# Designing a minibinder for a pyrroline-5-carboxylate reductase dimerisation domain

The target is a bacterial protein containing a pyrroline-5-carboxylate reductase dimerisation domain; the sequence used may represent only part of it.

Target sequence: MESFSQPHRTAKYYRRTEIDIFTGFGVAGPNYIYYFIESLTDAGVLAGLPRPQATEVVLENLLGAVEMLRQSQKHPRQLLDINNSPAGVGIYGLYELNNSDFAAGLQRSVLAAVRRTRELGQR

The binder is a helical miniprotein of 89 residues.

Starting sequence: MPPEEAQEMLRNFLGILEEELREIREHAGLSPENIRKLDQAFAETGRKLEDTANQLGETDDPAETRRLMLEMLRQHRNLMGIVADLANS

Co-folded model of the target and the binder:
């Protein structure tokens, strides 16, 4: 019962900054996924696969990764560790990706999308 | 979510839709028939976004809030699929 009232009137709500971040990150999100899919597909073609086959493999792996994350409740780092056997093919590719500008590029792209979202919401 | 915050989120989505519609109408080379379908799809998505934002403003349940926010993203993604179909017809 509320007979011992306290100044605890705090409604759970998103701050304005969080709304801009959610919208920008979320709306732009498919673009980063499409870009990633195209980039991986191109890499498969460079390695020697016909494009339709490279596309099918990339899409199948994306579906599988999402399914594995949702079903297992594991952190992506845990799944990376499980999937990478020592001296296996996966760890060689991951090493190259970790040494690239990939993560920083994603970060800059998200921040740009958030800024644009703020600009458009002000209209 | 407080109703004013839900309306801020709605404004963000509608601003994005407005810019996308303007760019597509001016640059996609659509037939007059497909321009009418484009306008209809954007208007319908705008109404869905408004309905979802109203529901956001009516709930304090964090799980429901997350579900509704993700629903707004899905509504925009579905709209872009319709746009892609119109561009291919």
């Amino acid at each position: 019962m509320e007979s011992f009232s306290q100044p605890h009137r705090t409604a759970k709500y998103y701050r304005r900054t969080e709304i801009d971040i959610f919208t920008g990150f979320g709306v732009a999100g498919p673009n980063y996924i499409y870009y990633f899919i195209e980039s991986l597909t191109d890499a498969g073609v460079l390695a020697g696969l016909p494009r339709p086959q490279a596309t099918e493999v990339v899409l199948e792996n994306l579906l599988g990764a999402v399914e594995m994350l949702r079903q297992s409740q594991k952190h992506p780092r845990q799944l990376l560790d499980i999937n990478n056997s020592p001296a296996g093919v996966g760890i060689y590719g991951l090493y190259e990706l970790n040494n690239s500008d990939f993560a920083a590029g994603l970060q800059r792209s998200v921040l740009a999308a958030v800024r644009r979202t703020r600009e458009l919401g002000q209209r | 979510m407080p109703p004013e915050e839900a309306q801020e989120m709605l404004r963000n989505f509608l601003g994005i839709l407005e810019e996308e519609l303007r760019e597509i109408r001016e640059h996609a080379g659509l037939s007059p028939e497909n321009i009418r379908k484009l306008d209809q799809a954007f208007a319908e998505t705008g109404r869905k976004l408004e309905d979802t934002a109203n529901q956001l403003g009516e709930t304090d349940d964090p799980a429901e809030t997350r579900r509704l926010m993700l629903e707004m993203l899905r509504q925009h993604r579905n709209l872009m699929g319709i746009v892609a179909d119109l561009a291919n017809s």

The target site is mostly helical. One stretch, from Lys12 to Val27, mixes charged and hydrophobic side chains, and a second runs from Arg116 to Arg123. All structures and outcomes here are computed, and none is backed by experiment.

Every mutation is in the binder, and target residues are identified as such. Each mutant is compared with the parent, the best design so far, which changes only where stated.

Mutant 1. Problem: Met9, in helix 1, rests against target Ile19 and Phe22, while Thr65, in helix 3, grazes target Tyr14. Would you expect p.Met9Ser with p.Thr65Tyr to destabilise the complex? Solution: Yes, it is predicted to be less stable. No reliable binding arrangement emerges. Lost hydrophobic packing or crowding by tyrosine could be responsible, but the two effects cannot be separated.

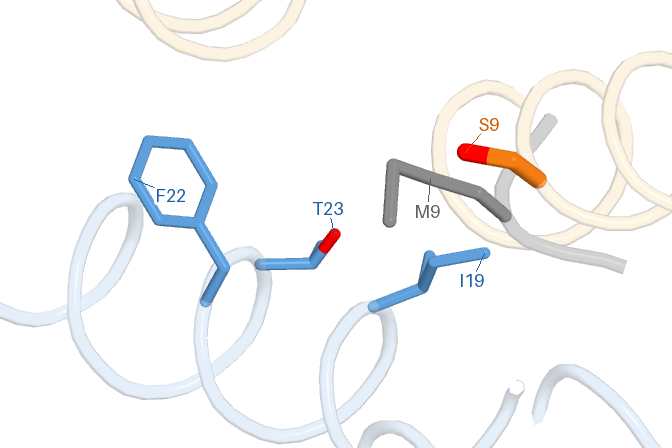
The p.Met9Ser close-up shows the old side chain in gray, the new in orange, and target Ile19, Phe22 and Thr23 in blue. Throughout, dashed lines are the polar contacts of just the one model drawn; the text counts only contacts that most of the models share.

Mutant 2. Problem: Arg77, in helix 3, has no lasting contact with the target. Does p.Arg77Pro affect binding? Solution: It seems to: predicted binding weakens. The binder can no longer be placed with confidence. Proline lacks the backbone hydrogen-bond donor that a helix needs, so it probably distorts helix 3.

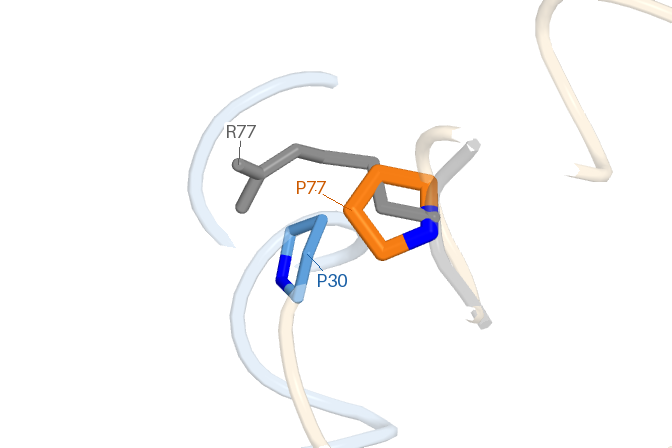
The p.Arg77Pro mutation is shown with target Pro30.

Mutant 3. Problem: Glu8, in helix 1, lies against target Arg16 and near the like charge of target Asp20. Met69, in helix 3, touches target Tyr14 and Phe22. Is p.Glu8Leu with p.Met69Arg likely to hurt the interaction? Solution: No, it is predicted to help, and both mutations are carried forward. Leu8 meets target Arg16 and Ile19, while Arg69 keeps target Phe22 and forms a salt bridge with target Glu18. Binder Glu5 gains a bridge to target Arg15, and binder Leu70 eases off target Phe22. Relieved repulsion and new charge pairing may both contribute.

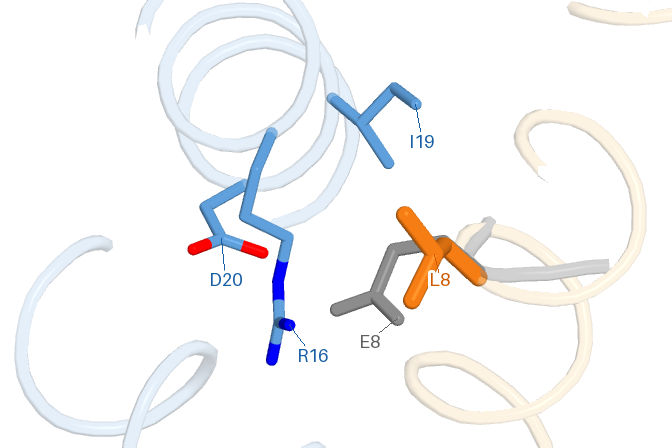
The p.Glu8Leu mutation is shown with target Arg16, Ile19 and Asp20.

Mutant 4. Problem: Leu8 sits against target Arg16 and Ile19. Compare p.Leu8His with the parent: which is expected to bind more tightly? Solution: The mutant is, and it becomes the parent. His8 keeps the packing and adds hydrogen bonds to target Arg16 and Asp20. A polar ring probably suits this partly charged surface better than a purely hydrocarbon side chain.

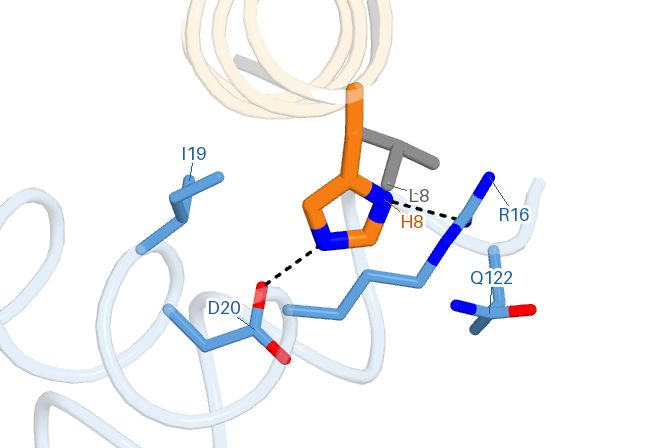
Target Arg16, Ile19, Asp20 and Gln122 appear with p.Leu8His.

Mutant 5. Problem: Arg69 pairs with target Glu18 and leans on target Phe22. Does p.Arg69Val improve binding? Solution: No, it makes modelled binding worse. Val69 still touches target Phe22 but cannot form the salt bridge. That loss is the likely cause, and a new bridge from binder Glu5 to target Arg16 does not make up for it.

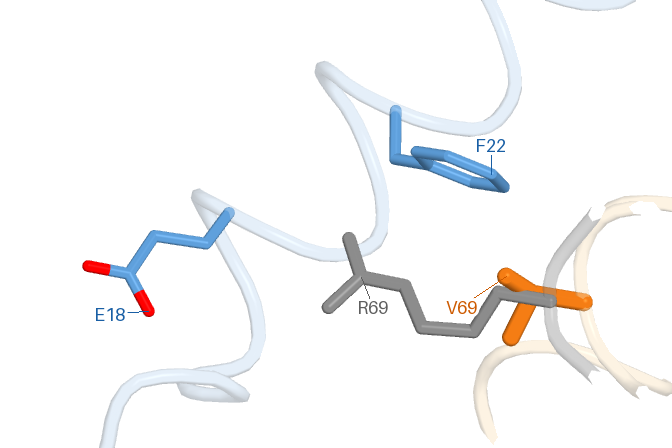
The p.Arg69Val mutation is shown with target Glu18 and Phe22.

Mutant 6. Problem: Glu19, in helix 1, bridges to target Arg116 and Arg123 and touches target Leu120. Leu70, in helix 3, just reaches target Phe22. Would p.Glu19His with p.Leu70Phe make binding worse or better? Solution: Neither, by prediction. His19 keeps target Leu120 but loses the bridges. Phe70 settles against target Phe22, and binder Ile16 reaches target Leu120. Added packing may offset lost charge pairing, or neither may matter much.

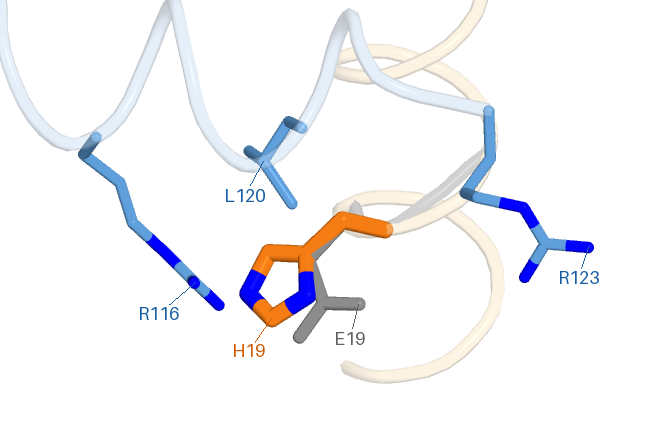
Target Arg116, Leu120 and Arg123 appear with p.Glu19His.

Mutant 7. Problem: Arg11, in helix 1, brushes target Gly121. Would you expect p.Arg11Lys to destabilise the complex? Solution: No, computed stability stays about the same. Lys11 only skims target Leu120 and Gly121, so this exchange of positive side chains at the rim probably alters little.

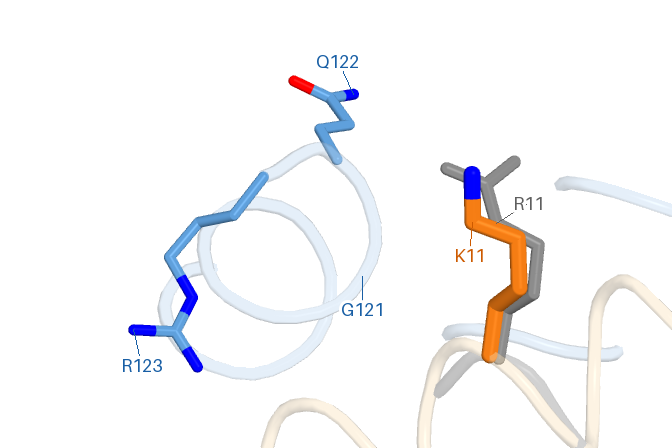
The p.Arg11Lys mutation is shown with target Gly121, Gln122 and Arg123.

Mutant 8. Problem: In the current parent, Arg77 makes glancing contact with target Pro30. Does p.Arg77Gly affect binding? Solution: It does not appear to in the model. Gly77 has no persistent target contact. The arginine seems dispensable, which supports backbone distortion as the explanation for the earlier proline result.

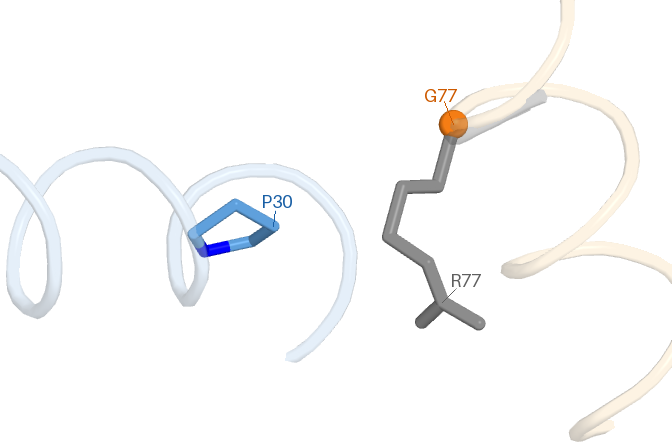
Target Pro30 appears with p.Arg77Gly.

Mutant 9. Problem: Glu5, in helix 1, lies against target Arg15 and Ile19, forming a salt bridge with the arginine. Is p.Glu5Val likely to hurt the interaction? Solution: No, the predicted interaction is about the same. Val5 retains only target Ile19. Perhaps glutamate's bridge is worth little, since a flexible charged side chain gives up both motion and water to form one.

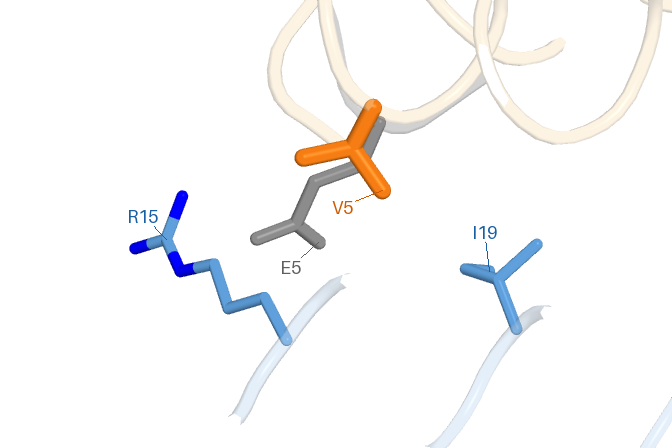
The p.Glu5Val mutation is shown with target Arg15 and Ile19.

Mutant 10. Problem: His8 hydrogen-bonds to target Arg16 and Asp20 and touches target Ile19, while Arg69 engages target Glu18 and Phe22. Which binds more tightly, the parent or the mutant carrying p.His8Glu and p.Arg69Gln? Solution: The parent, by a large predicted margin. Glu8 keeps the packing and bridges to target Arg16, but puts negative charge beside target Asp20. Gln69 keeps target Phe22 and loses its salt bridge. The repulsion and the lost pairing probably add up, though their shares are unknown.

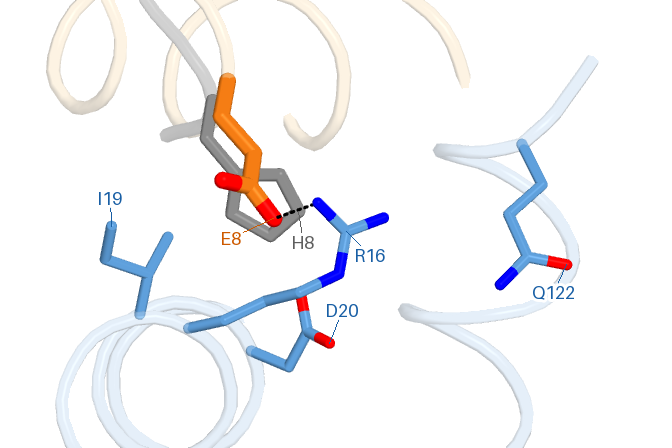
Target Arg16, Ile19, Asp20 and Gln122 appear with p.His8Glu.

Mutant 11. Problem: Arg22, in helix 1, lies near another positive residue, target Arg123. Does p.Arg22Asp improve binding? Solution: No, it is predicted to be roughly neutral. Asp22 removes the like-charge approach but finds no regular partner on the target, suggesting that the repulsion costs little here.

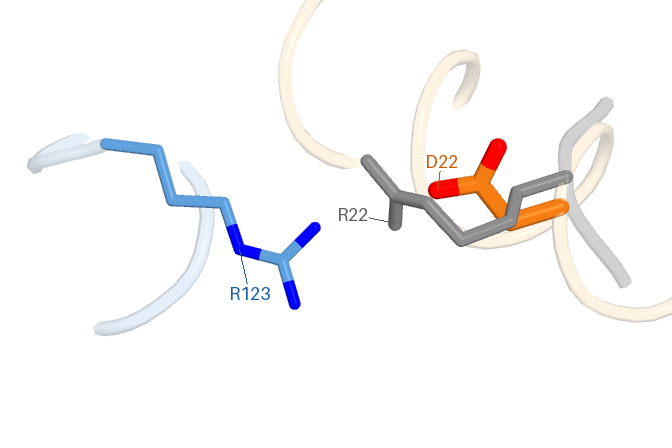
The p.Arg22Asp mutation is shown with target Arg123.

Mutant 12. Problem: Phe13, in helix 1, covers target Thr23 and Val27. Would p.Phe13Ser make binding worse or better? Solution: Worse, by prediction. Ser13 hardly reaches target Thr23, and binder Leu73 loses target Val27, although binder Arg77 now rests on target Pro30. A small polar side chain probably leaves this hydrophobic patch poorly filled.

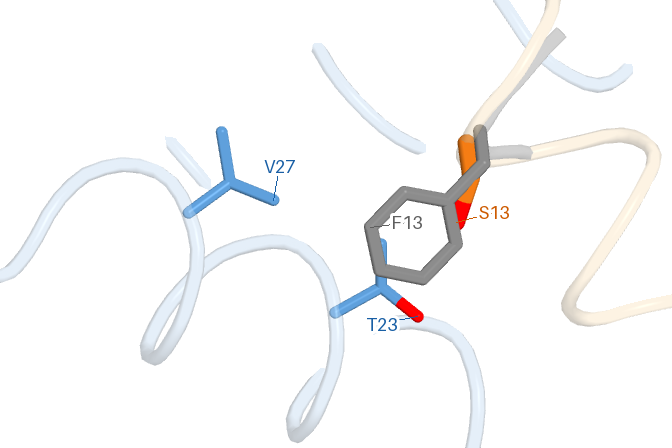
Target Thr23 and Val27 appear with p.Phe13Ser.

Mutant 13. Problem: His76, in helix 3, lightly touches target Val27. Would you expect p.His76Ser to destabilise the complex? Solution: Yes, modelled stability falls. Ser76 makes similarly faint contact, and binder Ile16 gains target Thr117, so the contacts do not explain the result.

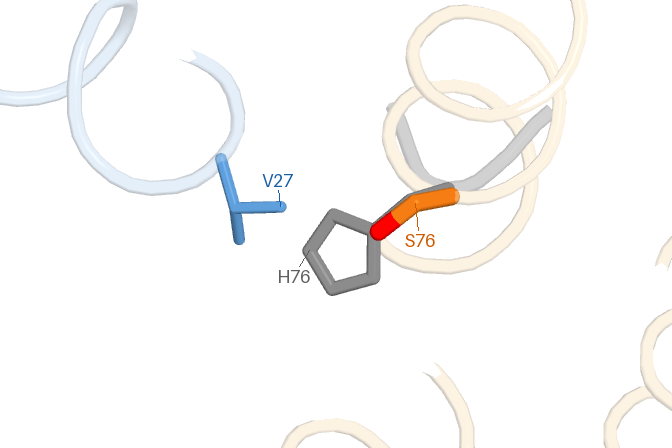
The p.His76Ser mutation is shown with target Val27.

Mutant 14. Problem: Asn12, in helix 1, hydrogen-bonds to target Asp20 and sits against target Thr23 and Thr117. Does p.Asn12Thr affect binding? Solution: No clear effect is predicted. Thr12 loses the hydrogen bond, keeps the packing and adds target Gly121. Binder Ile16 and Arg77 gain target Leu120 and Pro30, respectively, so extra packing may compensate.

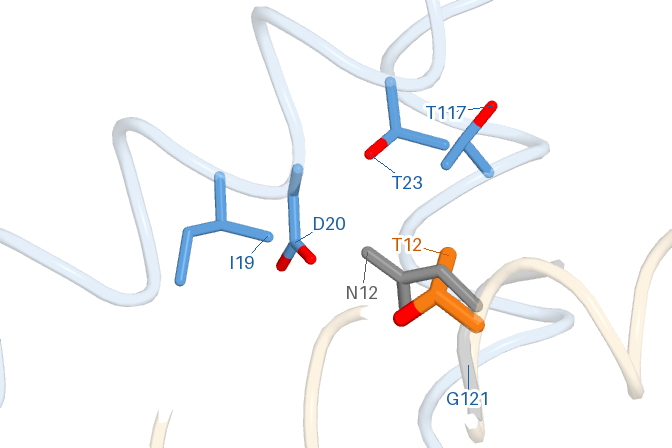
Target Ile19, Asp20, Thr23, Thr117 and Gly121 appear with p.Asn12Thr.

Mutant 15. Problem: Arg22 remains close to target Arg123. Is p.Arg22Trp likely to hurt the interaction? Solution: No, it is expected to stay about the same. Like aspartate, tryptophan makes no sustained target contact, which suggests that this position lies outside the working interface.

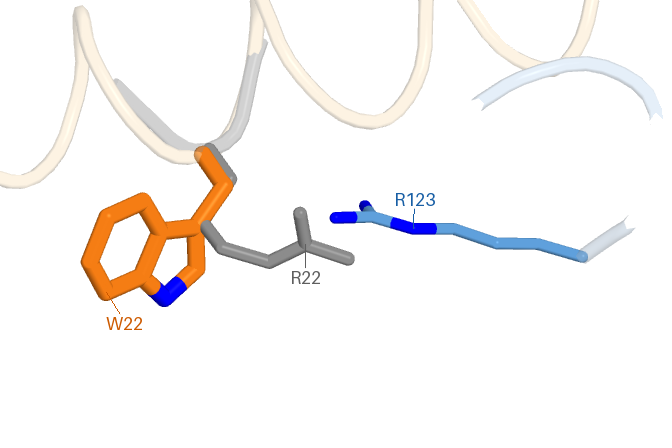
The p.Arg22Trp mutation is shown with target Arg123.

Mutant 16. Problem: Glu5 pairs with target Arg15 and touches target Ile19. Compare p.Glu5Asp with the parent: which binds more tightly? Solution: The mutant is predicted to, and it becomes the parent. Asp5 keeps those contacts and adds a salt bridge to target Arg16. The shorter, less flexible acid may hold its charge where both arginines can reach it.

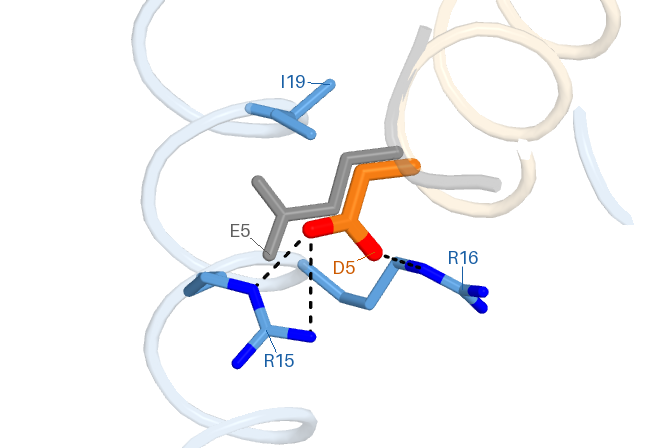
Target Arg15, Arg16 and Ile19 appear with p.Glu5Asp.

Mutant 17. Problem: His8 now rests on target Arg16 and Ile19 and hydrogen-bonds to target Asp20. Does p.His8Arg improve binding? Solution: No, computed binding is worse. Arg8 keeps the packing and bridges to target Asp20, but brings positive charge close to target Arg16. That arginine loses its bridge to binder Asp5, though it is also no longer near the like charge of binder Arg11. With oppositely charged neighbours, either full charge at binder position 8 probably meets repulsion.

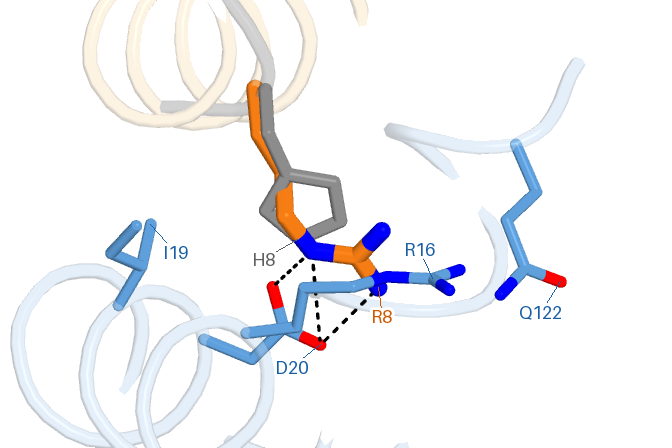
The p.His8Arg mutation is shown with target Arg16, Ile19, Asp20 and Gln122.

Mutant 18. Problem: Asp5 bridges to target Arg15 and Arg16, and Glu19 to target Arg116 and Arg123. Would p.Asp5Ala with p.Glu19Asp make binding worse or better? Solution: Worse, in the model. Ala5 loses its bridges and merely grazes target Tyr14 and Ile19. Asp19 keeps target Arg116 and Leu120 but loses target Arg123, while binder Met1 and Pro2 gain target Tyr14. Reduced charge pairing at either mutated position could explain the decline.

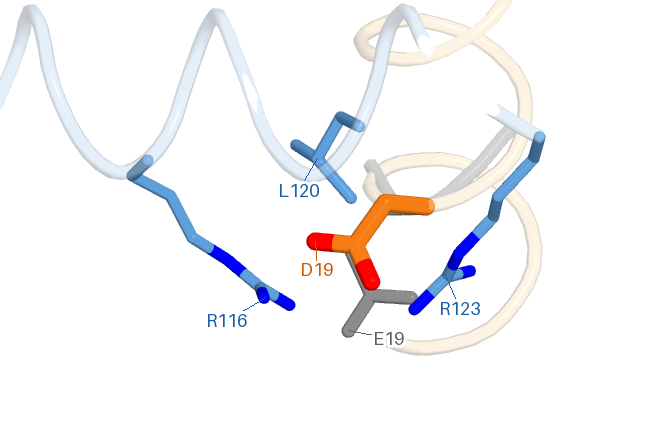
Target Arg116, Leu120 and Arg123 appear with p.Glu19Asp.

Mutant 19. Problem: Asp5 engages target Arg15, Arg16 and Ile19, whereas binder Glu18, in helix 1, has no consistent target contact. Would you expect p.Asp5His with p.Glu18Asp to destabilise the complex? Solution: Yes, lower stability is predicted. His5 touches target Arg15 and Ile19 without salt bridges, and binder Asp18 remains unengaged. The lost bridges are the likelier cause, although aspartate at position 18 could also weaken the helix.

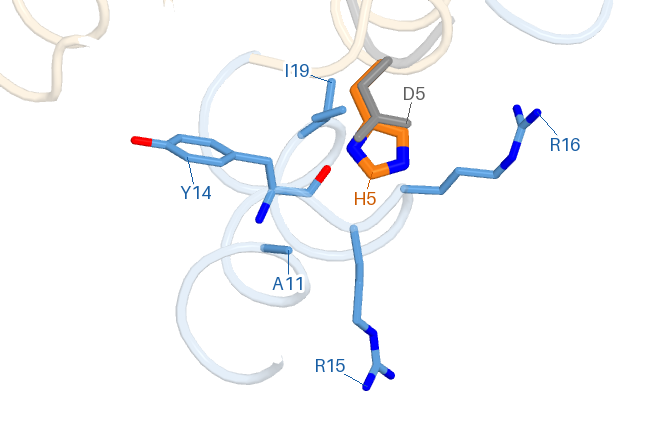
The p.Asp5His mutation is shown with target Ala11, Tyr14, Arg15, Arg16 and Ile19.

The best design overall is mutant 16, which differs from the start by p.Glu5Asp, p.Glu8His and p.Met69Arg. Its predicted binding is far better than that of the starting design, and its interface is modelled with confidence.

Final sequence: MPPEDAQHMLRNFLGILEEELREIREHAGLSPENIRKLDQAFAETGRKLEDTANQLGETDDPAETRRLRLEMLRQHRNLMGIVADLANS

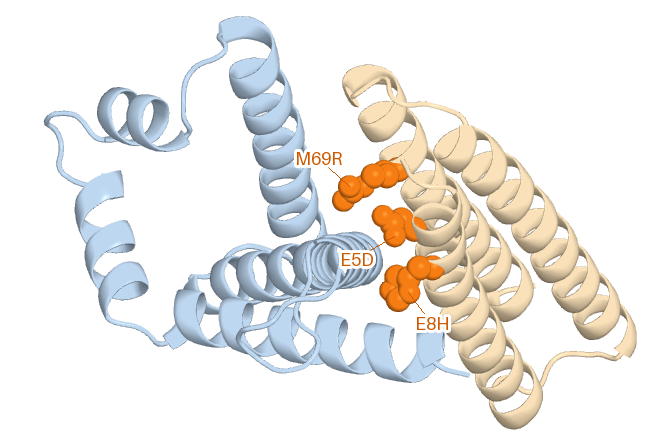
The whole final complex shows the target in pale blue and the binder in pale orange, with side chains that differ from the start as orange spheres.

For this target, the predictions favor a hydrophobic centre bordered by well-matched polar groups. Binder Met9, Phe13, Ile16 and Leu73 cover target Ile19, Phe22, Thr23, Gly26, Val27 and Leu120. The case for a large nonpolar side chain is clearest at position 13. Position 9 is changed only alongside another mutation, and the roles of 16 and 73 are inferred from contacts alone.

Around that centre, the predictions favor a short acid at binder position 5 for target Arg15 and Arg16, histidine at 8 to pack while hydrogen-bonding to target Asp20, and arginine at 69 to reach target Glu18 while lying against target Phe22. Binder Asn12 and Glu19 also make polar contacts, but these may be replaceable when packing increases. Position 11 accepts lysine, and position 22 accepts very different side chains.

The predictions argue against a full charge of either sign at binder position 8, losing the charge of Asp5 or Arg69, shrinking the central hydrophobic residues, serine in place of His76, and proline at position 77 in helix 3.